# Antibody replacements against ubiquitin-40S ribosomal protein S31

The target was ubiquitin-40S ribosomal protein S31 from Anaeramoeba flamelloides, possibly one domain of it: MKIYIITERARTITLEVADSTEIMHIKLQIMINEGTPIELQKIVFNEEELEENRTLKSYNIVNESTLYLFRLERQVGEADMTDERKVFETFENL

The starting Fv, numbered sequentially along its heavy (HC) and light (LC) chains: VH: QVQLQQSGPELVRPGVSVKISCKGSGYTLKYELTHWVKQSHAESLEWIGVILDDDGLSNYNQKFKDKATMTVDISSSTAYLELARLTSEDSAIYYCARRLYGTNTLAYWGQGTLVTVSS VL: DIVMTQTPKFLLVSAGDKVTITCKASQSIDDDLTWYQQKPGQSPKLLIYYASTRYAGVPDRFTGSGYGTDFTFTISTVQAEDLAVYFCQQTYDLPLTFGGGTKVEIK

Folding the sequences together gives this model.
């Protein structure tokens, strides 16, 4: 399905996605498209800020839906932290 | 600890292609980004692009879009950079890199792959 | 594209001297400015990100400051092992762009 992301610079980004796509993947697509770091992205649909670990389906986002992107101000020092969005895989080849 | 191991140096003739590999180890992200950077000389770093996966989720510096092709093999945690129709201007060190959490800052760098195009 | 103008291109200094390097962006990049060190034969190393935040393990003699378009990197008391090329990079927008580098040599 197709969704539209409207940025603060009045640009429209068109993304091809599935209803099972997580908000995190949407943020990554936006980062690749315009370079905004995912931690600085606030995505809004129907006046609700979207949480990264939820799917488009869980917000009732459908084909041709419009989402809004805002750039947040960052907190100093947070970039040193371990990425808590990582999928932890404990492979020990011992 | 994220570690990036690149393929060895390449000495090639003009007009051929070369494919550089970058193998990652350490934590596996569900969505991993790999950046590529060219160093033509000691004081010249150029960003080539970034790739998420082979599903076409990539962004190329316009300067390199007709020169470079980035691909990823997720099952082996290996990213690739292919350089086409090589000339002497493509002689450089090529780096893969990964970002620091929350930034576009490149915190983790491969050791570099020297490409030399003989004239 | 955001152009990064880095000055000076070259510094020859004595151990113990203060080194100051500047970067100017062609548009505001907030504090999305990174400083790298590249010693001879090595890959670039991250020193400072977000203009002023030292990366883990980076000695206190390395500092950065600035916001908007004008950024400064300082080595308060340069040491022999600081012989390197230093680069700024804007991390605000794609394509990512680097300054032209500053080669620091120690007498």
């Amino acid at each position: 399905m197709k969704i539209y992301i409207i940025t603060e610079r009045a640009r429209t980004i068109t993304l091809e996605v599935a209803d099972s796509t997580e908000i995190m993947h949407i943020k990554l697509q936006i980062m690749i498209n315009e370079g905004t770091p995912i931690e600085l992205q606030k995505i809004v649909f129907n006046e609700e800020e979207l949480e990264e670990n939820r799917t488009l389906k869980s917000y009732n986002i459908v084909n041709e839906s419009t989402l809004y992107l805002f750039r947040l101000e960052r907190q100093v020092g947070e970039a040193d932290m371990t990425d808590e969005r990582k999928v932890f895989e404990t492979f020990e080849n011992l | 600890q994220v570690q990036l191991q690149q393929s060895g140096p390449e000495l090639v003739r003009p007009g051929v292609s070369v494919k550089i590999s970058c193998k990652g180890s350490g934590y596996t992200l569900k969505y991993e980004l790999t950046h590529w950077v060219k160093q033509s000389h000691a004081e010249s770093l150029e960003w080539i692009g970034v790739i998420l996966d082979d599903d076409g989720l990539s962004n190329y510096n316009q300067k390199f879009k007709d020169k470079a092709t980035m691909t990823v093999d997720i099952s082996s945690s290996t990213a690739y950079l292919e350089l086409a129709r090589l000339t002497s201007e493509d002689s450089a060190i090529y780096y893969c890199a990964r970002r620091l959490y929350g930034t576009n800052t490149l915190a983790y760098w491969g050791q570099g792959t020297l490409v030399t195009v003989s004239s | 594209d955001i152009v990064m103008t880095q000055t000076p291109k070259f510094l020859l200094v004595s151990a113990g001297d203060k080194v100051t390097i500047t970067c100017k962006a062609s548009q505001s990049i907030d504090d999305d400015l990174t400083w790298y060190q590249q010693k001879p034969g090595q890959s670039p190393k991250l020193l400072i990100y977000y203009a002023s935040t030292r990366y883990a393990g980076v000695p206190d003699r390395f500092t950065g400051s600035g916001y908007g378009t004008d950024f400064t990197f300082t080595i308060s008391t340069v040491q022999a092992e600081d012989l390197a090329v230093y680069f700024c990079q804007q991390t605000y927008d794609l394509p990512l762009t680097f300054g032209g580098g500053t080669k620091v040599e120690i007498k």

All structures were predicted, and every statement about binding was computed from their interfaces, not measured.

## HC Tyr31 to Gly and Leu52 to Asp

With HC Tyr31 changed to Gly and Leu52 to Asp, the mutant was expected to be a much weaker binder than its parent, the starting design. HC Tyr31 had packed against target Met24 and Leu28, while HC Leu52 grazed target Leu28 and Ile32. The mutant could not be placed reliably, but glycine left no side chain to cover that hydrophobic patch.

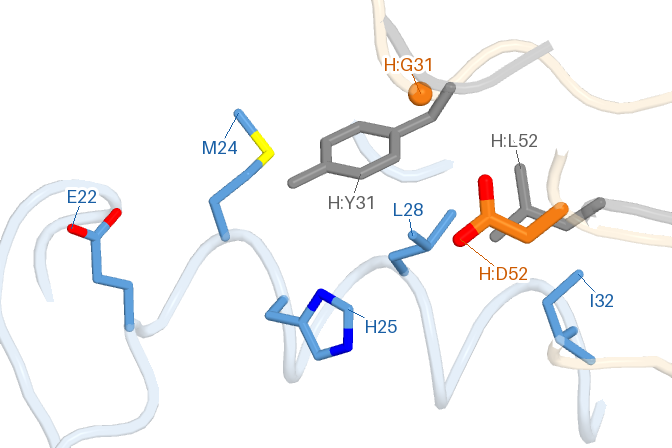
HC Tyr31 to Gly and Leu52 to Asp near target Met24, Leu28 and Ile32, with old side chains gray, new ones orange and target residues blue. Throughout, dashed lines are the polar contacts of just the one model drawn; the text counts only contacts that most of the models share.

## HC Lys30 to Ile and Asn104 to Tyr

Replacing HC Lys30 with Ile and Asn104 with Tyr gave what was expected to be a weaker binder. HC Ile30 scarcely reached the target. HC Tyr104 traded the asparagine's hydrogen bond to the target Gly35 backbone for one to Met31, and lay against Met31, Gly35 and Pro37. HC Arg99 lost its own packing on Met31, perhaps crowded out by the ring.

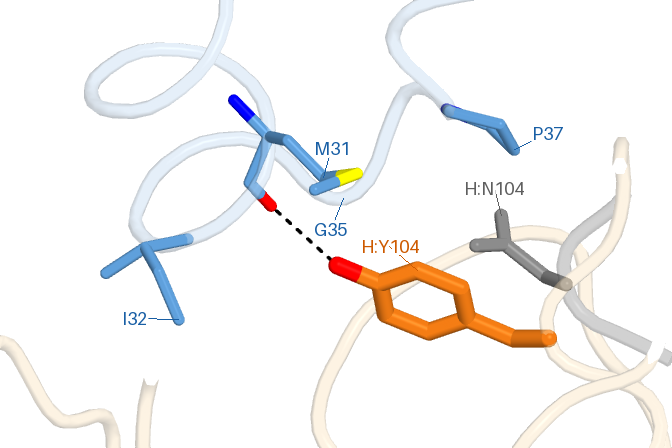
HC Asn104 to Tyr, with target Met31, Gly35 and Pro37.

## LC Asp30 to Ser and Tyr49 to Phe

The mutant carrying LC Asp30 to Ser and Tyr49 to Phe was also expected to bind more weakly. LC position 30 made no stable contact either way, and the framework Tyr49 merely lost a glancing touch on target Ala79 and Asp80. Yet the antibody shifted, breaking the salt bridge between HC Arg99 and target Glu39. The local contacts did not explain the movement.

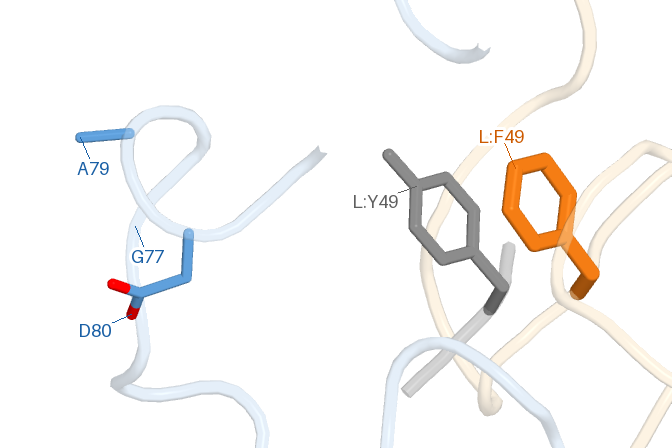
LC Tyr49 to Phe, with target Ala79 and Asp80.

## HC Lys30 to Asn and LC Tyr49 to Arg

HC Lys30 to Asn with LC Tyr49 to Arg was expected to make a weaker binder, though with some doubt. HC position 30 stayed off the target. LC Arg49 formed a salt bridge with target Asp80 and a hydrogen bond to Thr82, but HC Arg99 and Tyr101 lost their hold on target Glu39, which may have outweighed the gain.

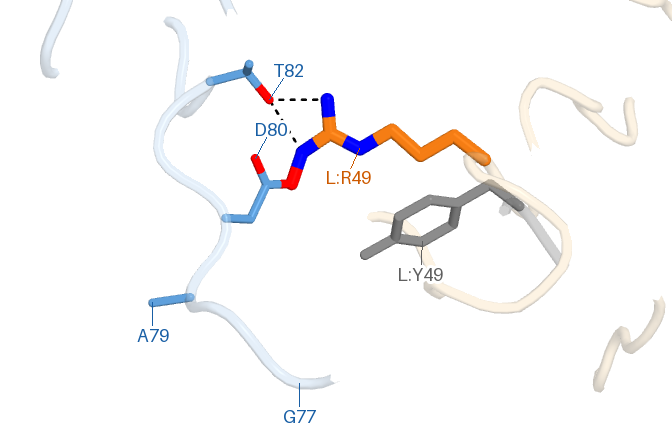
LC Tyr49 to Arg, with target Asp80 and Thr82.

## HC Gly26 to His and Asn104 to Gln

Changing HC Gly26 to His and Asn104 to Gln produced a mutant expected to be a stronger binder, and it became the parent. HC His26 packed against target Phe88, which glycine had not reached. The longer amide of HC Gln104 kept the hydrogen bond to the target Gly35 backbone and added packing there. Either replacement could have been responsible.

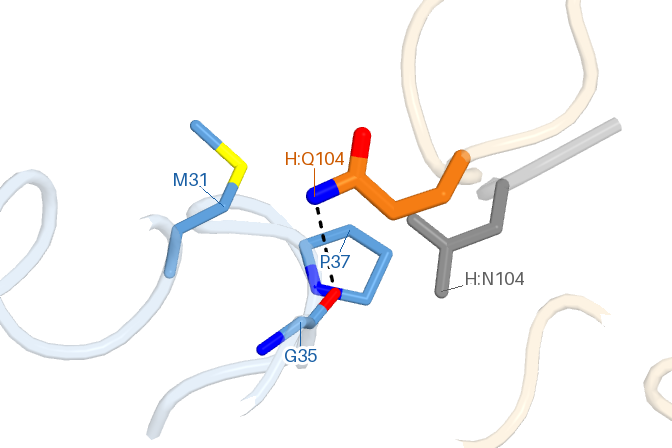
HC Asn104 to Gln, with target Met31, Gly35 and Pro37.

## HC Tyr31 to Gln and Gly102 to Asp

HC Tyr31 to Gln and Gly102 to Asp together were expected to give a far weaker binder than the new parent. HC Gln31 hydrogen-bonded to target His25 and still met Leu28, but let go of Met24. At HC position 102, the backbone hydrogen bond moved from target Glu39 to Ile38, and the HC Arg99 salt bridge broke. A carboxylate so near Glu39 was plausibly repelled.

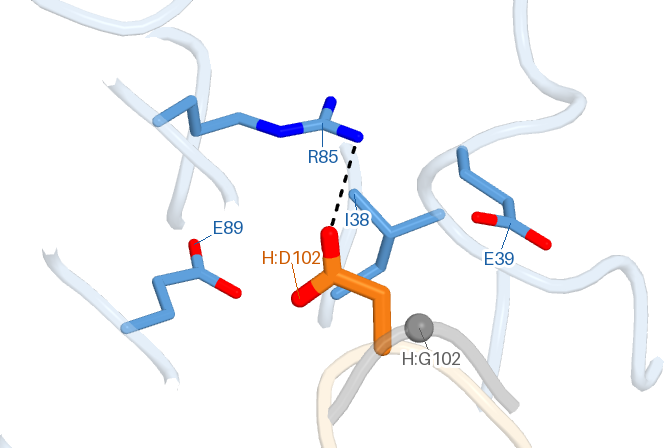
HC Gly102 to Asp, with target Ile38 and Glu39 and the old binder overlaid on the new pose.

## LC Asp31 to Phe and Tyr92 to Phe

With phenylalanine replacing both LC Asp31 and Tyr92, a much weaker binder was expected. LC Phe31 packed against target Arg74 and Val76 but could not reproduce the salt bridge to Arg74. LC Tyr92 had lain against target Arg9 and bonded to it through its own backbone, whereas Phe92 rested on target Arg71. HC Arg99 again parted from target Glu39.

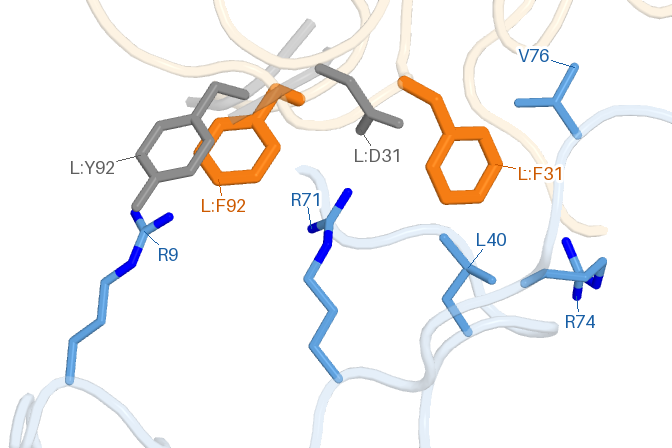
LC Asp31 to Phe and Tyr92 to Phe, with target Arg9, Arg71, Arg74 and Val76.

## HC His26 to Asp and Gln104 to Phe

The HC His26 to Asp, Gln104 to Phe mutant was expected to be a weaker binder. HC Asp26 gave up target Phe88. HC Phe104 covered target Met31, Gly35 and Pro37 but could not hydrogen-bond to the Gly35 backbone. As with tyrosine here, a ring seemed a poor exchange for the amide.

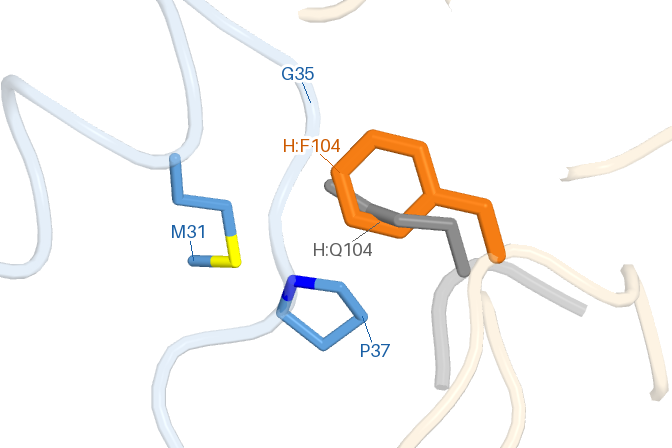
HC Gln104 to Phe, with target Met31, Gly35 and Pro37.

## HC Leu33 to Ile, LC Asp32 to Thr and Tyr92 to Phe

Combining HC Leu33 to Ile with LC Asp32 to Thr and Tyr92 to Phe gave a mutant expected to bind more weakly. The β-branched HC Ile33 only skimmed target Met31 and Ile32, where leucine had packed. Neutral LC Thr32 lost the salt bridge to target Arg71, and LC Phe92 again left Arg9 for Arg71. The HC Arg99 bridge to target Glu39 went too.

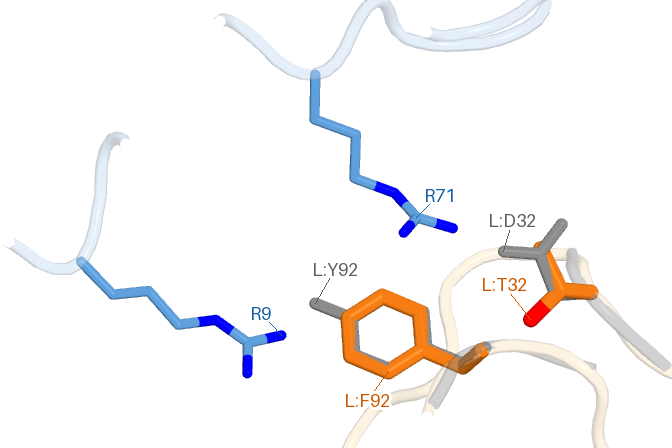
LC Asp32 to Thr and Tyr92 to Phe, with target Arg9 and Arg71 and the old binder overlaid on the new pose.

## HC Leu57 to Ile and LC Thr53 to Ile

Isoleucines in place of HC Leu57 and LC Thr53 were expected to leave binding about the same, and the parent was kept. HC Ile57 retained the packing on target Gln29 and added Ile32, while LC position 53 lost only a faint contact with target Arg74. Both replacements appeared to be tolerated.

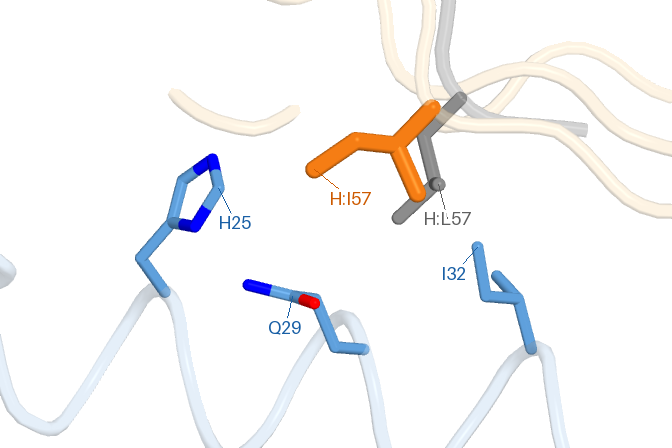
HC Leu57 to Ile, with target His25, Gln29 and Ile32.

## HC Tyr101 to Ser and LC Asp31 to Ile

A weaker binder was expected from HC Tyr101 to Ser with LC Asp31 to Ile. The tyrosine had packed against target Glu39, whereas the small serine only brushed target Glu84. LC Ile31 touched target Arg74 without pairing with its charge, so two of the parent's interactions were lost at once.

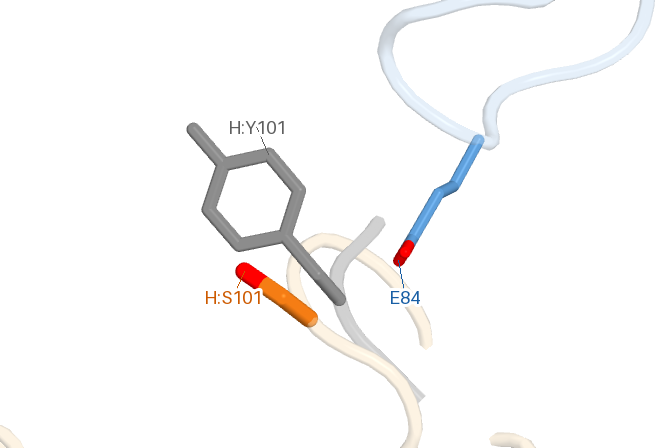
HC Tyr101 to Ser, with target Glu84 and the old binder overlaid on the new pose.

## HC Tyr31 to Arg and Gln104 to Leu

The mutant with HC Tyr31 to Arg and Gln104 to Leu was expected to be a comparable binder and was not carried forward. HC Arg31 preserved the packing on target Met24 and Leu28, presumably through its long aliphatic stem, and added a salt bridge to Glu22. HC Leu104 exchanged its predecessor's hydrogen bond for packing on target Met31 while staying against Gly35, so that bond seemed dispensable in this pairing.

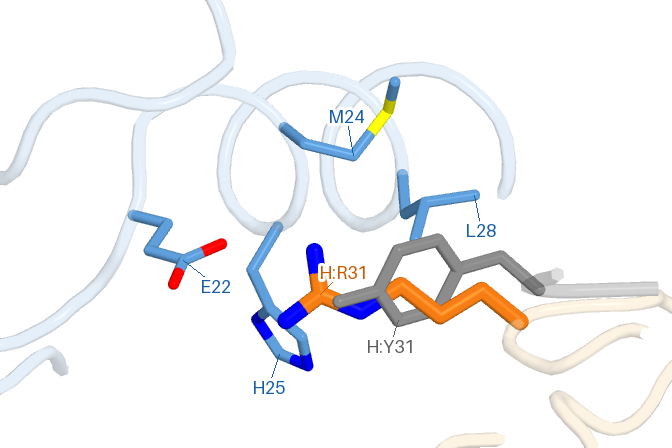
HC Tyr31 to Arg, with target Glu22, Met24 and Leu28.

## HC Leu57 to Tyr and LC Asp93 to His

HC Leu57 to Tyr plus LC Asp93 to His was expected to bind about as well as the parent, which stayed. HC Tyr57 left target Gln29 to pack on His25 and Leu28, hydrogen-bonding to His25. LC His93 lost the salt bridges to target Arg9 and Arg11, and HC Asn59 released target Ile32. Gains and losses may have cancelled.

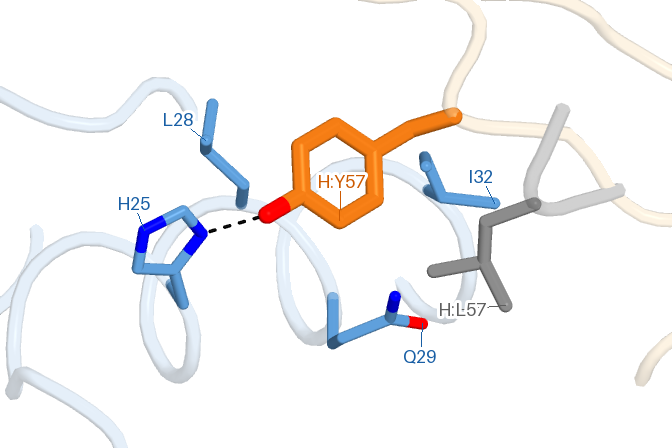
HC Leu57 to Tyr, with target His25, Leu28 and Gln29.

## HC Leu29 to Pro and LC Asp93 to Glu

Replacing HC Leu29 with Pro and LC Asp93 with Glu was expected to make a stronger binder, and this mutant took over as parent. HC Pro29 just reached target Asp83, and LC Glu93 kept only the bridge to target Arg11, so direct contacts explained little. The shifted pose may have mattered more, since it added hydrogen bonds from HC Asn59 and LC Leu94 to the backbone of target Asn33 and Glu34, respectively.

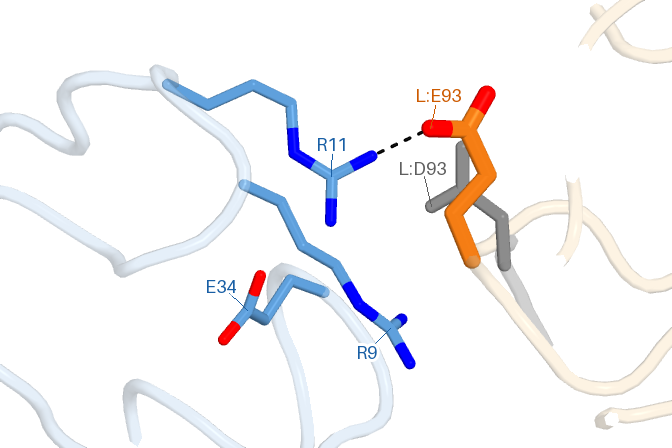
LC Asp93 to Glu, with target Arg9, Arg11 and Glu34.

## HC Tyr31 to Glu and LC Tyr49 to Phe

Against this parent, HC Tyr31 to Glu with LC Tyr49 to Phe was expected to be a much weaker binder. HC Glu31 kept target Leu28 but lost Met24, and its charge probably sat poorly near target Glu22, with which arginine had paired. LC Phe49 again lost a marginal contact, while LC Asp32 and Tyr92 lost their bonds to target Arg9.

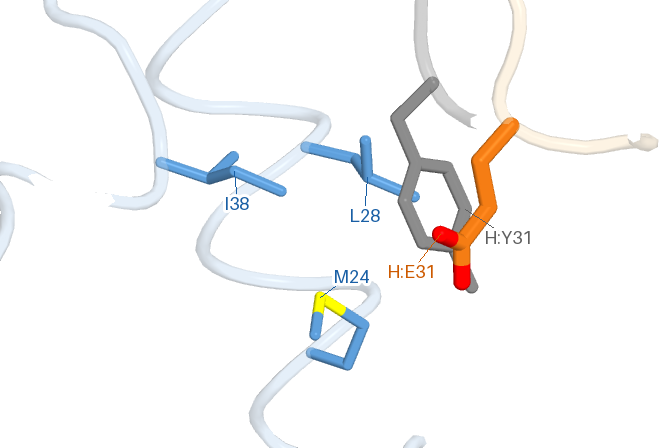
HC Tyr31 to Glu, with target Met24, Leu28 and Ile38.

## HC Leu52 to Asp, Asp53 to Leu and Asp55 to Tyr

The mutant bearing HC Leu52 to Asp, Asp53 to Leu and Asp55 to Tyr was expected to be a stronger binder and became the parent. HC Tyr55 replaced a hydrogen bond to target His25 with packing across His25 and Leu28, and HC Leu57 joined it on Leu28. This extra hydrophobic cover was a plausible, though not isolated, cause. HC position 53 stayed off the target. HC Asp52 still packed on Leu28, hinting that the first mutant had suffered mainly from losing HC Tyr31.

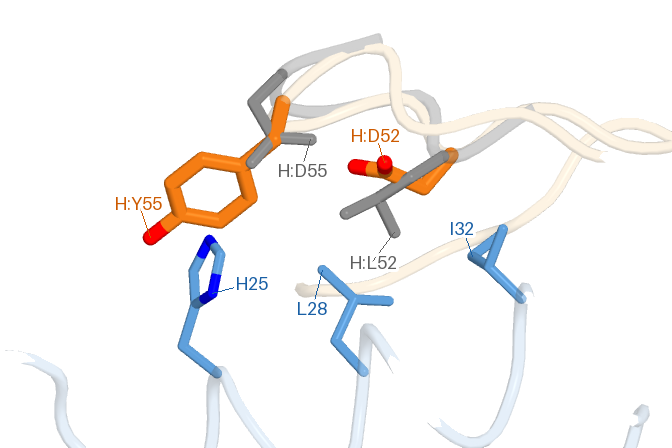
HC Leu52 to Asp and Asp55 to Tyr, with target His25, Leu28 and Ile32.

## HC Arg99 to Gln, LC Asp31 to Gln and Tyr92 to Phe

With HC Arg99 to Gln, LC Asp31 to Gln and LC Tyr92 to Phe, the mutant was expected to be a far weaker binder. HC Gln99 lost both the salt bridge to target Glu39 and a backbone hydrogen bond to Arg85. LC Gln31 gave up target Arg74, and LC Phe92 stayed against target Arg9 without either of tyrosine's hydrogen bonds. A new bridge from LC Glu93 to Arg9 apparently could not compensate.

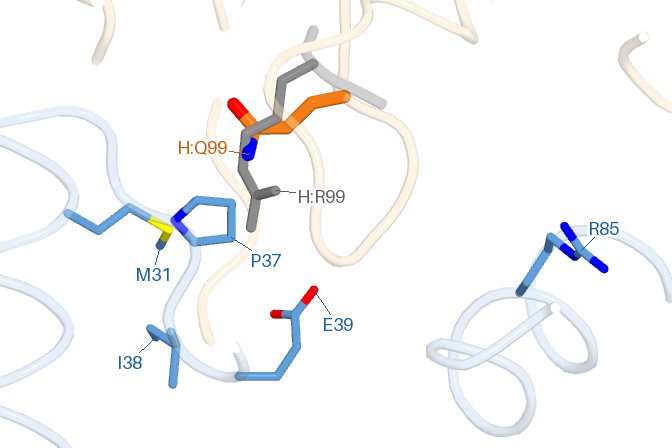
HC Arg99 to Gln, with target Glu39 and Arg85.

## What the target wants from a binder

The best design was the parent from the triple replacement at HC positions 52, 53 and 55, expected to be a much stronger binder than the start. It carried HC His26, Pro29, Asp52, Leu53, Tyr55 and Gln104, with LC Glu93.

Its sequence: VH: QVQLQQSGPELVRPGVSVKISCKGSHYTPKYELTHWVKQSHAESLEWIGVIDLDYGLSNYNQKFKDKATMTVDISSSTAYLELARLTSEDSAIYYCARRLYGTQTLAYWGQGTLVTVSS VL: DIVMTQTPKFLLVSAGDKVTITCKASQSIDDDLTWYQQKPGQSPKLLIYYASTRYAGVPDRFTGSGYGTDFTFTISTVQAEDLAVYFCQQTYELPLTFGGGTKVEIK

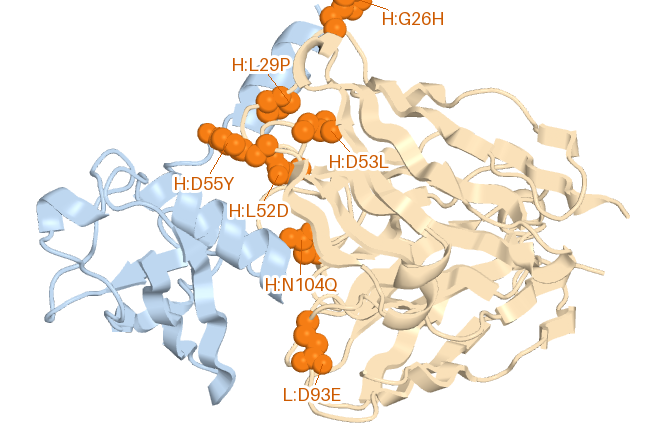
The final complex, with the target pale blue, the binder pale orange and side chains that differ from the start as orange spheres.

The predictions favored broad, largely hydrophobic cover of the target helix bearing Met24, His25, Leu28, Met31 and Ile32, supplied by HC Tyr31, Leu33, Tyr55 and Leu57. HC position 31 seemed to need a side chain that reached both Met24 and Leu28, as Tyr and Arg did. HC Tyr27 covered target Phe88, and amides at HC positions 59 and 104 bonded to the target backbone between Ile32 and Gly35.

They also favored matched charges: HC Arg99 on target Glu39, supported by Tyr101 and the Gly102 backbone, and LC Asp31 and Asp32 on target Arg74 and Arg71, with LC Tyr92 against Arg9.

Although replacements were never tested singly, the predictions argued against removing those charges, and against Gly, Gln or Glu at HC 31, Asp at HC 102, a ring at HC 104, Phe at LC 92, and Phe or probably Arg at LC 49. Above all, they favored keeping HC Arg99 paired with target Glu39, a bridge repeatedly lost in mutants expected to be weaker binders.